Side-chain substitutions in a minibinder against a Gag P30 domain

The target surface covered by this binder was a mostly helical stretch of aliphatic and aromatic side chains, bordered by charged ones. It belongs to the core shell protein Gag P30 domain-containing protein of Chiloscyllium punctatum, and the 83-residue minibinder lay against it with two helices and the loop between them. Nothing here was measured: the structures were computed, and the effect of each substitution was inferred from the modelled interface.

Target sequence: MVILGIKEAAPRSQNFVKSFEVRQEKDETPSAFLKRLKEATRKYSGMDPDNPLAEGLLKVQFVTKSWPDIQKKLQKLDGWSERQMEELLREAQKVYVKRED

Starting binder: PSEEEEEEERKKNEEDDRFLKELLNLYEKRINTLREEGEEDMAEALTKQAIEIVLNFIGSVESPEAKEKLLREFREFKKKILQ

This is the structural model for those sequences.
Amino acid sequence: MVILGIKEAAPRSQNFVKSFEVRQEKDETPSAFLKRLKEATRKYSGMDPDNPLAEGLLKVQFVTKSWPDIQKKLQKLDGWSERQMEELLREAQKVYVKRED
Amino acid sequence: PSEEEEEEERKKNEEDDRFLKELLNLYEKRINTLREEGEEDMAEALTKQAIEIVLNFIGSVESPEAKEKLLREFREFKKKILQ
């Protein structure tokens, strides 16, 4: 009866879901937001953010969890899912900078 | 509606359709990869997240006709992923 099935760390799937809860915060730059997304990925999924699986998911999170105007810009990019993350970041930064107006 | 408004709506609907197709394709590949590696619990978690994100996106689409087209594409995705 004495088994290690008493209490496990939270199942990986539940931790994995927590990485999906990160959203761009008020006054947060796109670069800072992406950095937090990478940290959440490592913390909650255990995957290296550079892992191909994690990288693809990171792009989805960056596109769908950015501020609405940034999200709209990125959604218009043909082939956004195959573009490099740096390109997506540059496009997001262009929208961010224009907001100062 | 003016010709300009109709063209803008058509362009937006095309952009929405393209975005959804890319989003679904990305999720399908990642979910399948997790399943091939035996990570069924994580694949299920990712599937649930994909459904939430896609439904939220489709819900934001204003045109009823465009929304219905996207929902049909989503249904096909679900058939592939849900067993």
């Amino acid at each position: 009866m004495v088994i290690l099935g008493i209490k496990e760390a939270a199942p990986r799937s539940q931790n994995f879901v927590k990485s999906f809860e990160v959203r761009q915060e008020k006054d947060e730059t796109p670069s800072a937001f992406l950095k937090r997304l990478k940290e959440a990925t490592r913390k909650y999924s255990g995957m290296d953010p550079d892992n191909p699986l994690a990288e693809g998911l990171l792009k989805v999170q960056f596109v769908t969890k950015s501020w609405p105007d940034i999200q709209k810009k990125l959604q218009k990019l043909d082939g956004w899912s195959e573009r490099q993350m740096e390109e997506l970041l540059r496009e997001a930064q262009k929208v961010y900078v224009k907001r100062e107006d | 509606p003016s010709e300009e408004e109709e063209e803008e709506e058509r362009k937006k609907n095309e952009e929405d359709d393209r975005f959804l197709k890319e989003l679904l394709n990305l999720y399908e590949k990642r979910i399948n990869t997790l399943r091939e590696e035996g990570e069924e619990d994580m694949a299920e978690a990712l599937t649930k997240q994909a459904i939430e994100i896609v439904l939220n996106f489709i819900g934001s689409v204003e045109s009823p006709e465009a929304k219905e087209k996207l929902l049909r594409e989503f249904r096909e995705f679900k058939k592939k992923i849900l067993q």

A script chose the substitutions. Each step was made on the parent sequence, meaning the best design up to that point, and compared with it.

1. F19→Y changed a residue in the binder's first helix that rested against target V63, Q75 and W80. The substitution was predicted to tighten binding and was carried forward. Tyrosine kept the same neighbours, while binder L26 picked up target S81 and binder T33 picked up target L53. The hydroxyl may suit this partly polar site, although no new hydrogen bond appeared.

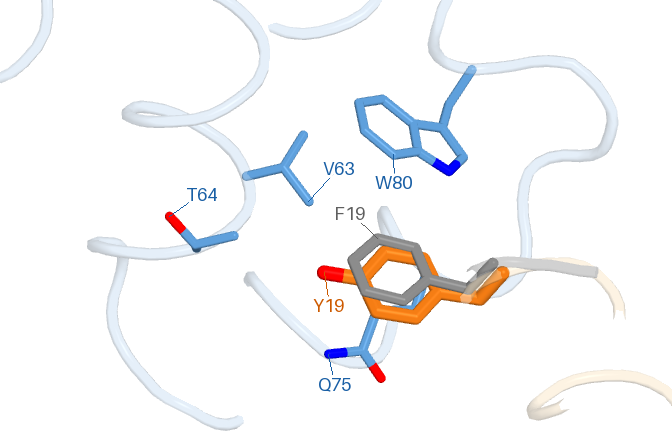
F19→Y, with the old side chain in gray, the new one in orange and target V63, T64, Q75 and W80 in blue. Each close-up shows one of several predicted models, with close polar atoms joined by dashes; the text follows the consensus of the predictions, so the two can differ.

2. E15→Y and E39→R replaced a first-helix glutamate that grazed target K76 and a loop glutamate that formed a salt bridge with target R12. The pair was computed to be binding-neutral, so the parent sequence stayed. Y15 leaned on target K76, while R39 gave up the bridge and only brushed target M47. Either both changes mattered little or they offset each other.

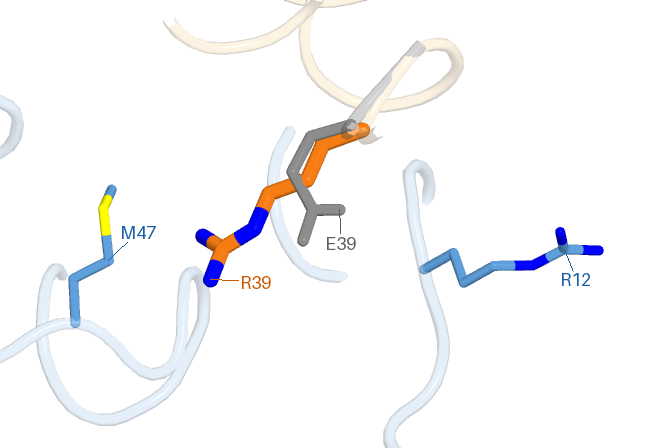
E39→R beside target R12 and M47.

3. L23→V and R30→E altered the first helix, where the leucine touched target W80 and the arginine lay across target L53 and L57. This variant was expected to bind less tightly than the parent sequence and was dropped. Both new residues kept those partners, and E30 added target G56, so the contacts did not explain the decline.

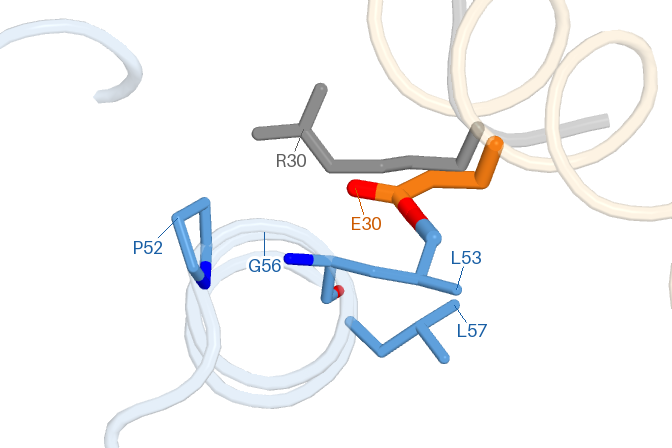
R30→E with target P52, L53, G56 and L57.

4. L34→K and F57→L replaced a first-helix leucine resting on target L53 and a second-helix phenylalanine at the fringe of target Q75. Together they left predicted binding far weaker and were discarded. The binder could no longer be placed reliably on the target. Putting a charge at a hydrophobic contact was a plausible cause, but neither substitution was tested alone.

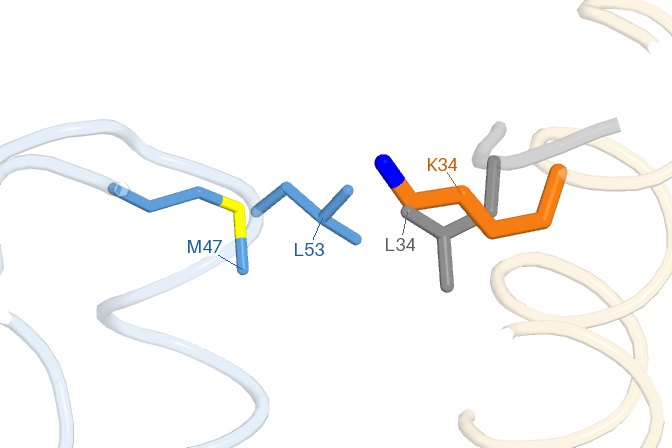
L34→K near target M47 and L53.

5. L34→H changed only that leucine against target L53. It was a large loss for modelled binding and was not kept. Histidine left L53 and merely skimmed target R12, while binder L26 lost target W80 and binder R30 lost target L57. Leucine's shape and hydrophobicity probably helped seat much of the first helix.

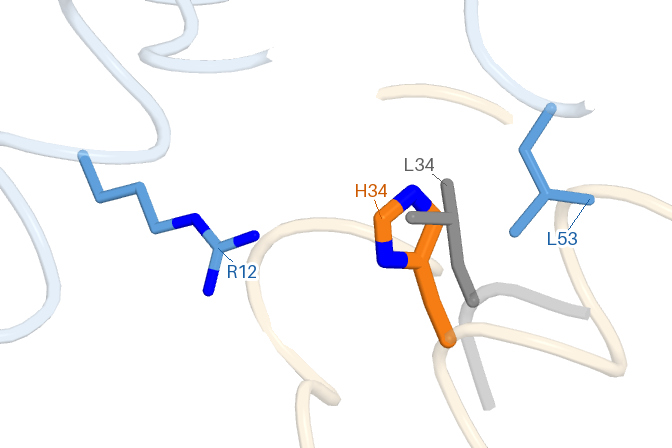
L34→H with target R12 and L53.

6. Q49→L replaced a second-helix glutamine lying against target F20. The variant was predicted to bind far less tightly than the parent sequence and was rejected. Leucine still met F20, but binder Y19 lost target V63. With target Q61 and K65 nearby, this site may need a polar tip despite its aromatic neighbour.

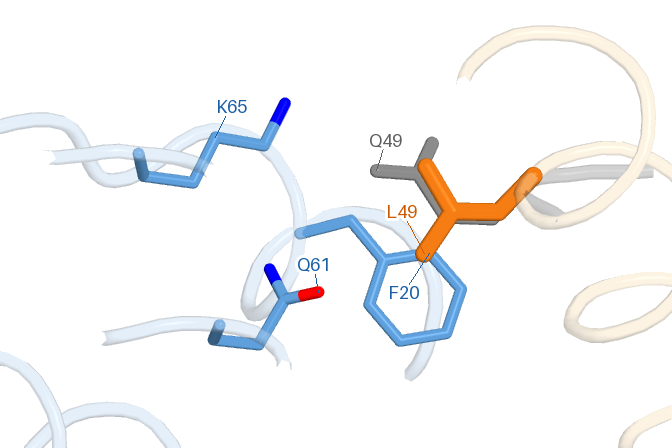
Q49→L among target F20, Q61 and K65.

7. Y19→W and L34→V changed the ring against target V63, Q75 and W80 and the leucine on target L53. Computed binding fell sharply, and neither was retained. W19 added target T64, V34 still reached L53, and binder L46 gained target F16. However, binder R18 lost its packing against target D78, and binder L26 lost target W80 and S81. The larger ring, the shorter valine or both may have shifted the helix.

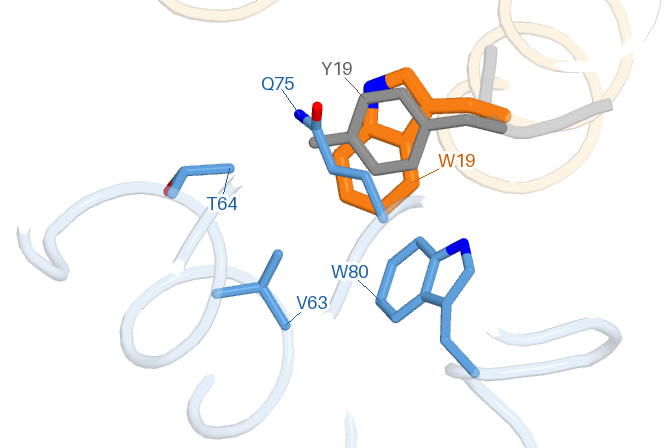
Y19→W with target V63, T64, Q75 and W80.

8. Y19→V and L46→I removed that same ring from target V63, Q75 and W80 and reshaped a second-helix leucine touching target F20 and L57. The pair was a large predicted loss and was set aside. No dependable binding arrangement emerged, so there were no contacts to interpret. Lost aromatic surface could have contributed, as could placing β-branched residues in helices.

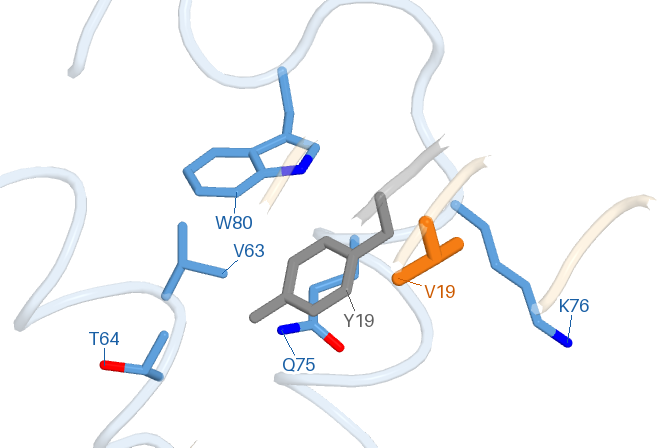
Y19→V near target V63, T64, Q75, K76 and W80.

9. E22→L was combined with Q49→L, at the contact with target F20. Binder E22, in the first helix, sat near the like charge of target D78 but hydrogen-bonded to the backbone of target G79, W80 and S81, and to the S81 side chain. The variant was expected to bind far less tightly and was dropped. The binder sat differently, with L22 on target W80 and L49 on target M47 and L53. Leucine cannot make glutamate's hydrogen bonds, which may explain the move, but Q49→L had already been costly alone.

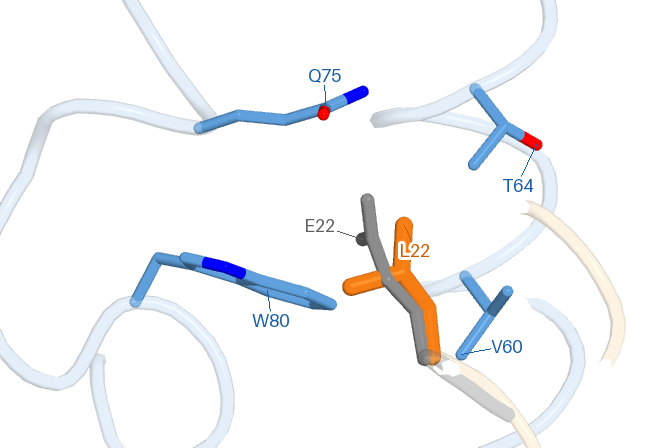
E22→L with target V60, T64, Q75 and W80, the old binder superimposed on the new pose.

10. L26→F and R30→K changed neighbouring turns of the first helix. The leucine touched target V60, W80 and S81, and the arginine touched target L53 and L57. Modelled binding became much weaker, so the parent sequence stood. F26 left W80 and S81 to lie on target G56, L57 and V60, while K30 kept only L53. Binder T33 and L34 also lost that target leucine, suggesting that the pair disturbed packing farther along the helix.

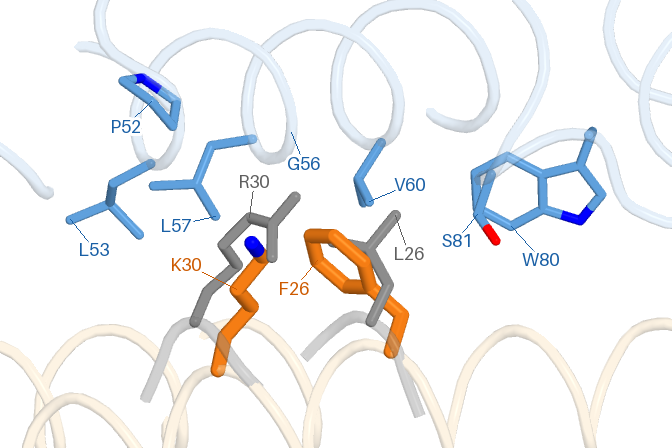
L26→F and R30→K with target L53, G56, L57, V60, W80 and S81.

11. E39→N shortened and neutralized the loop residue paired with target R12. This was a large loss for computed binding and was not adopted. Asparagine made only glancing contact with R12, while binder R30 gained a hydrogen bond to the backbone of target L53. Since step 2 had lost the salt bridge at no net cost, asparagine's shorter reach or backbone preferences may have mattered more than charge.

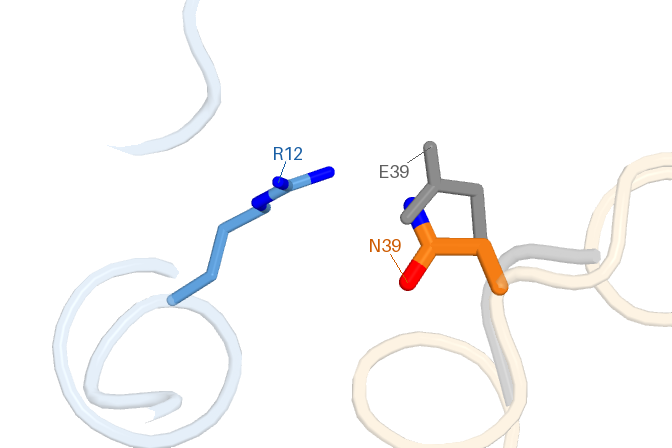
E39→N beside target R12.

12. R30→Q and Q49→E changed the arginine across target L53 and L57 and the glutamine on target F20. This variant was predicted to bind more tightly and became the parent sequence. Both positions kept their packing, though binder T33 lost target L53. Q30 added a hydrogen bond to the backbone of target G56, and E49 formed a salt bridge with target K65. Either new polar interaction could have contributed.

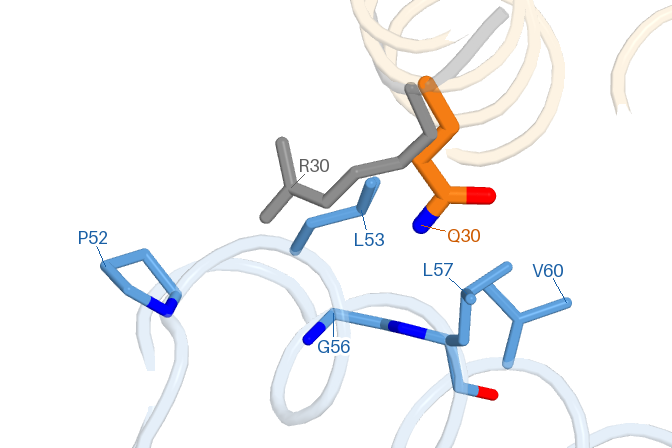
R30→Q with target P52, L53, G56, L57 and V60.

13. E15→R and L23→A replaced the glutamate at the edge of target K76 and the leucine on target W80. They left expected binding far weaker and were discarded. R15 brought a positive charge against K76, and A23 still touched W80, but binder Y19 lost target V63 and binder F57 lost target Q75. Charge repulsion and reduced hydrophobic bulk were both plausible causes.

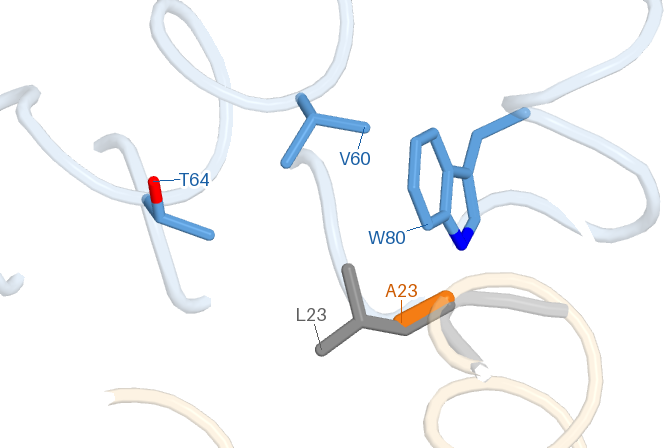
L23→A with target V60, T64 and W80.

14. E39→Q removed the charge that paired with target R12 while preserving side-chain length. It was binding-neutral in the prediction, and E39 stayed. Glutamine only grazed R12, much as asparagine had. The salt bridge therefore looked dispensable, and the contrast with step 11 pointed toward length or loop geometry.

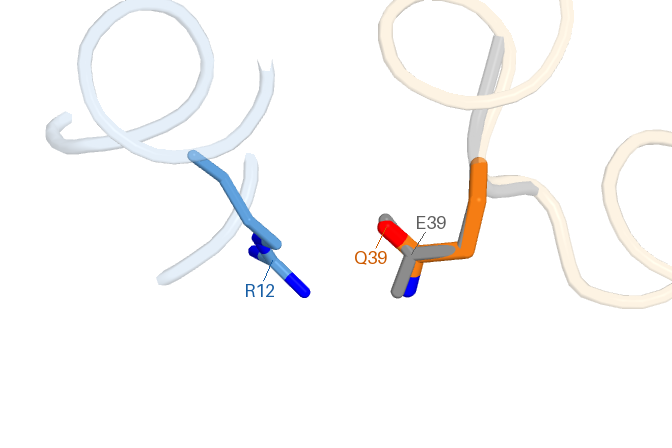
E39→Q beside target R12.

15. Q30→M replaced the glutamine that lay on target L53 and L57 and hydrogen-bonded to the backbone of target G56. The variant was computed to bind about as tightly as the parent sequence, which was retained. Methionine touched target L53, G56, L57 and V60, while binder L46 lost target L57. Broader nonpolar contact at position 30 may have made up for the missing hydrogen bond.

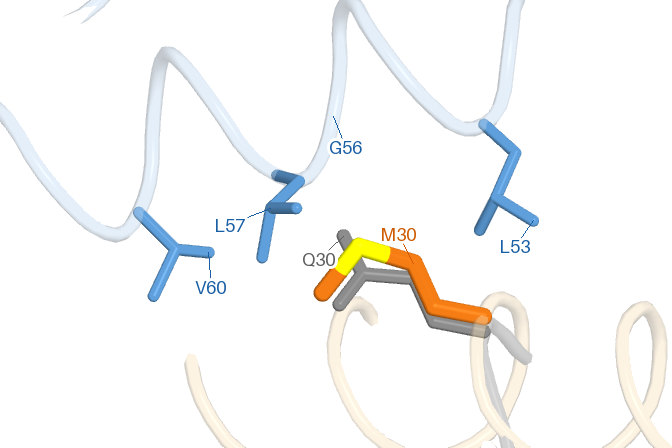
Q30→M among target L53, G56, L57 and V60.

16. L24→M and E37→M changed first-helix residues that had no consistent contact with the target. Predicted binding stayed about the same, and neither was carried forward. M24 remained off the interface and M37 just reached target L53. Binder T33 regained that leucine, while binder F57 lost target Q75. Both substituted positions were probably too peripheral to matter much.

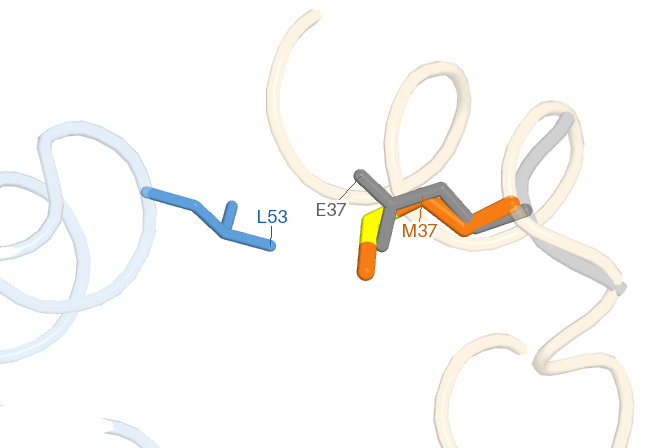
E37→M near target L53.

17. L23→M and E49→R replaced the leucine on target W80 and the glutamate that touched target F20 and paired with target K65. The combination was a large loss for modelled binding and was rejected. M23 only brushed target T64 and W80, while R49 kept F20 but put a positive charge beside K65. Turning attraction into repulsion probably hurt, although looser packing at position 23 could have shared the blame.

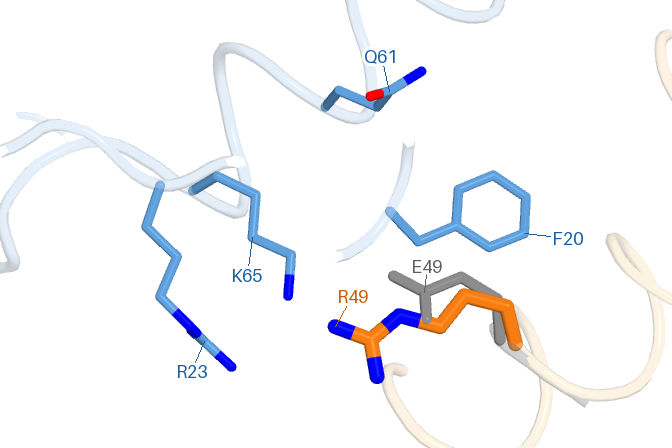
E49→R with target F20, R23, Q61 and K65.

The best design overall came from step 12 and carried F19→Y, R30→Q and Q49→E. It was predicted to bind far better than the starting binder, with a confidently modelled interface.

Final binder: PSEEEEEEERKKNEEDDRYLKELLNLYEKQINTLREEGEEDMAEALTKEAIEIVLNFIGSVESPEAKEKLLREFREFKKKILQ

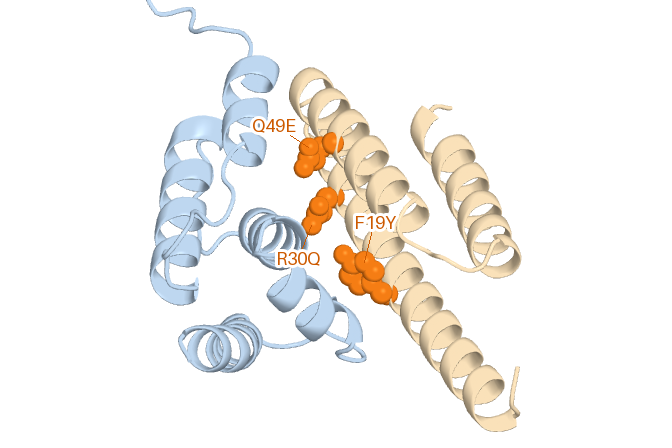
The final complex, with the target in pale blue, the binder in pale orange and the side chains changed from the start as orange spheres.

On the binder's first helix, the predictions favored tyrosine at 19 against target V63, Q75 and W80, followed by leucines at 23, 26 and 34 covering target W80, V60 and L53. Single substitutions supported the choices at 19 and 34, whereas 23 and 26 were only changed in pairs. Around this hydrophobic strip, the best design kept binder R18 paired with target D78 and binder E22 hydrogen-bonded to the target backbone from G79 to S81. Position 30 accepted either glutamine or methionine, both uncharged and flexible.

On the second helix, the favored design placed binder M42, L46 and I53 against target F16, F20 and T64 respectively, with a glutamate at 49 that reached both target F20 and K65. Loop position 39 did about equally well with glutamate or glutamine. The predictions argued most directly against histidine at 34, asparagine at 39 and leucine at 49. Less certainly, because the evidence came from paired substitutions, they disfavored positive charges facing target K65 or K76, tryptophan or valine at 19, and resizing the interface leucines.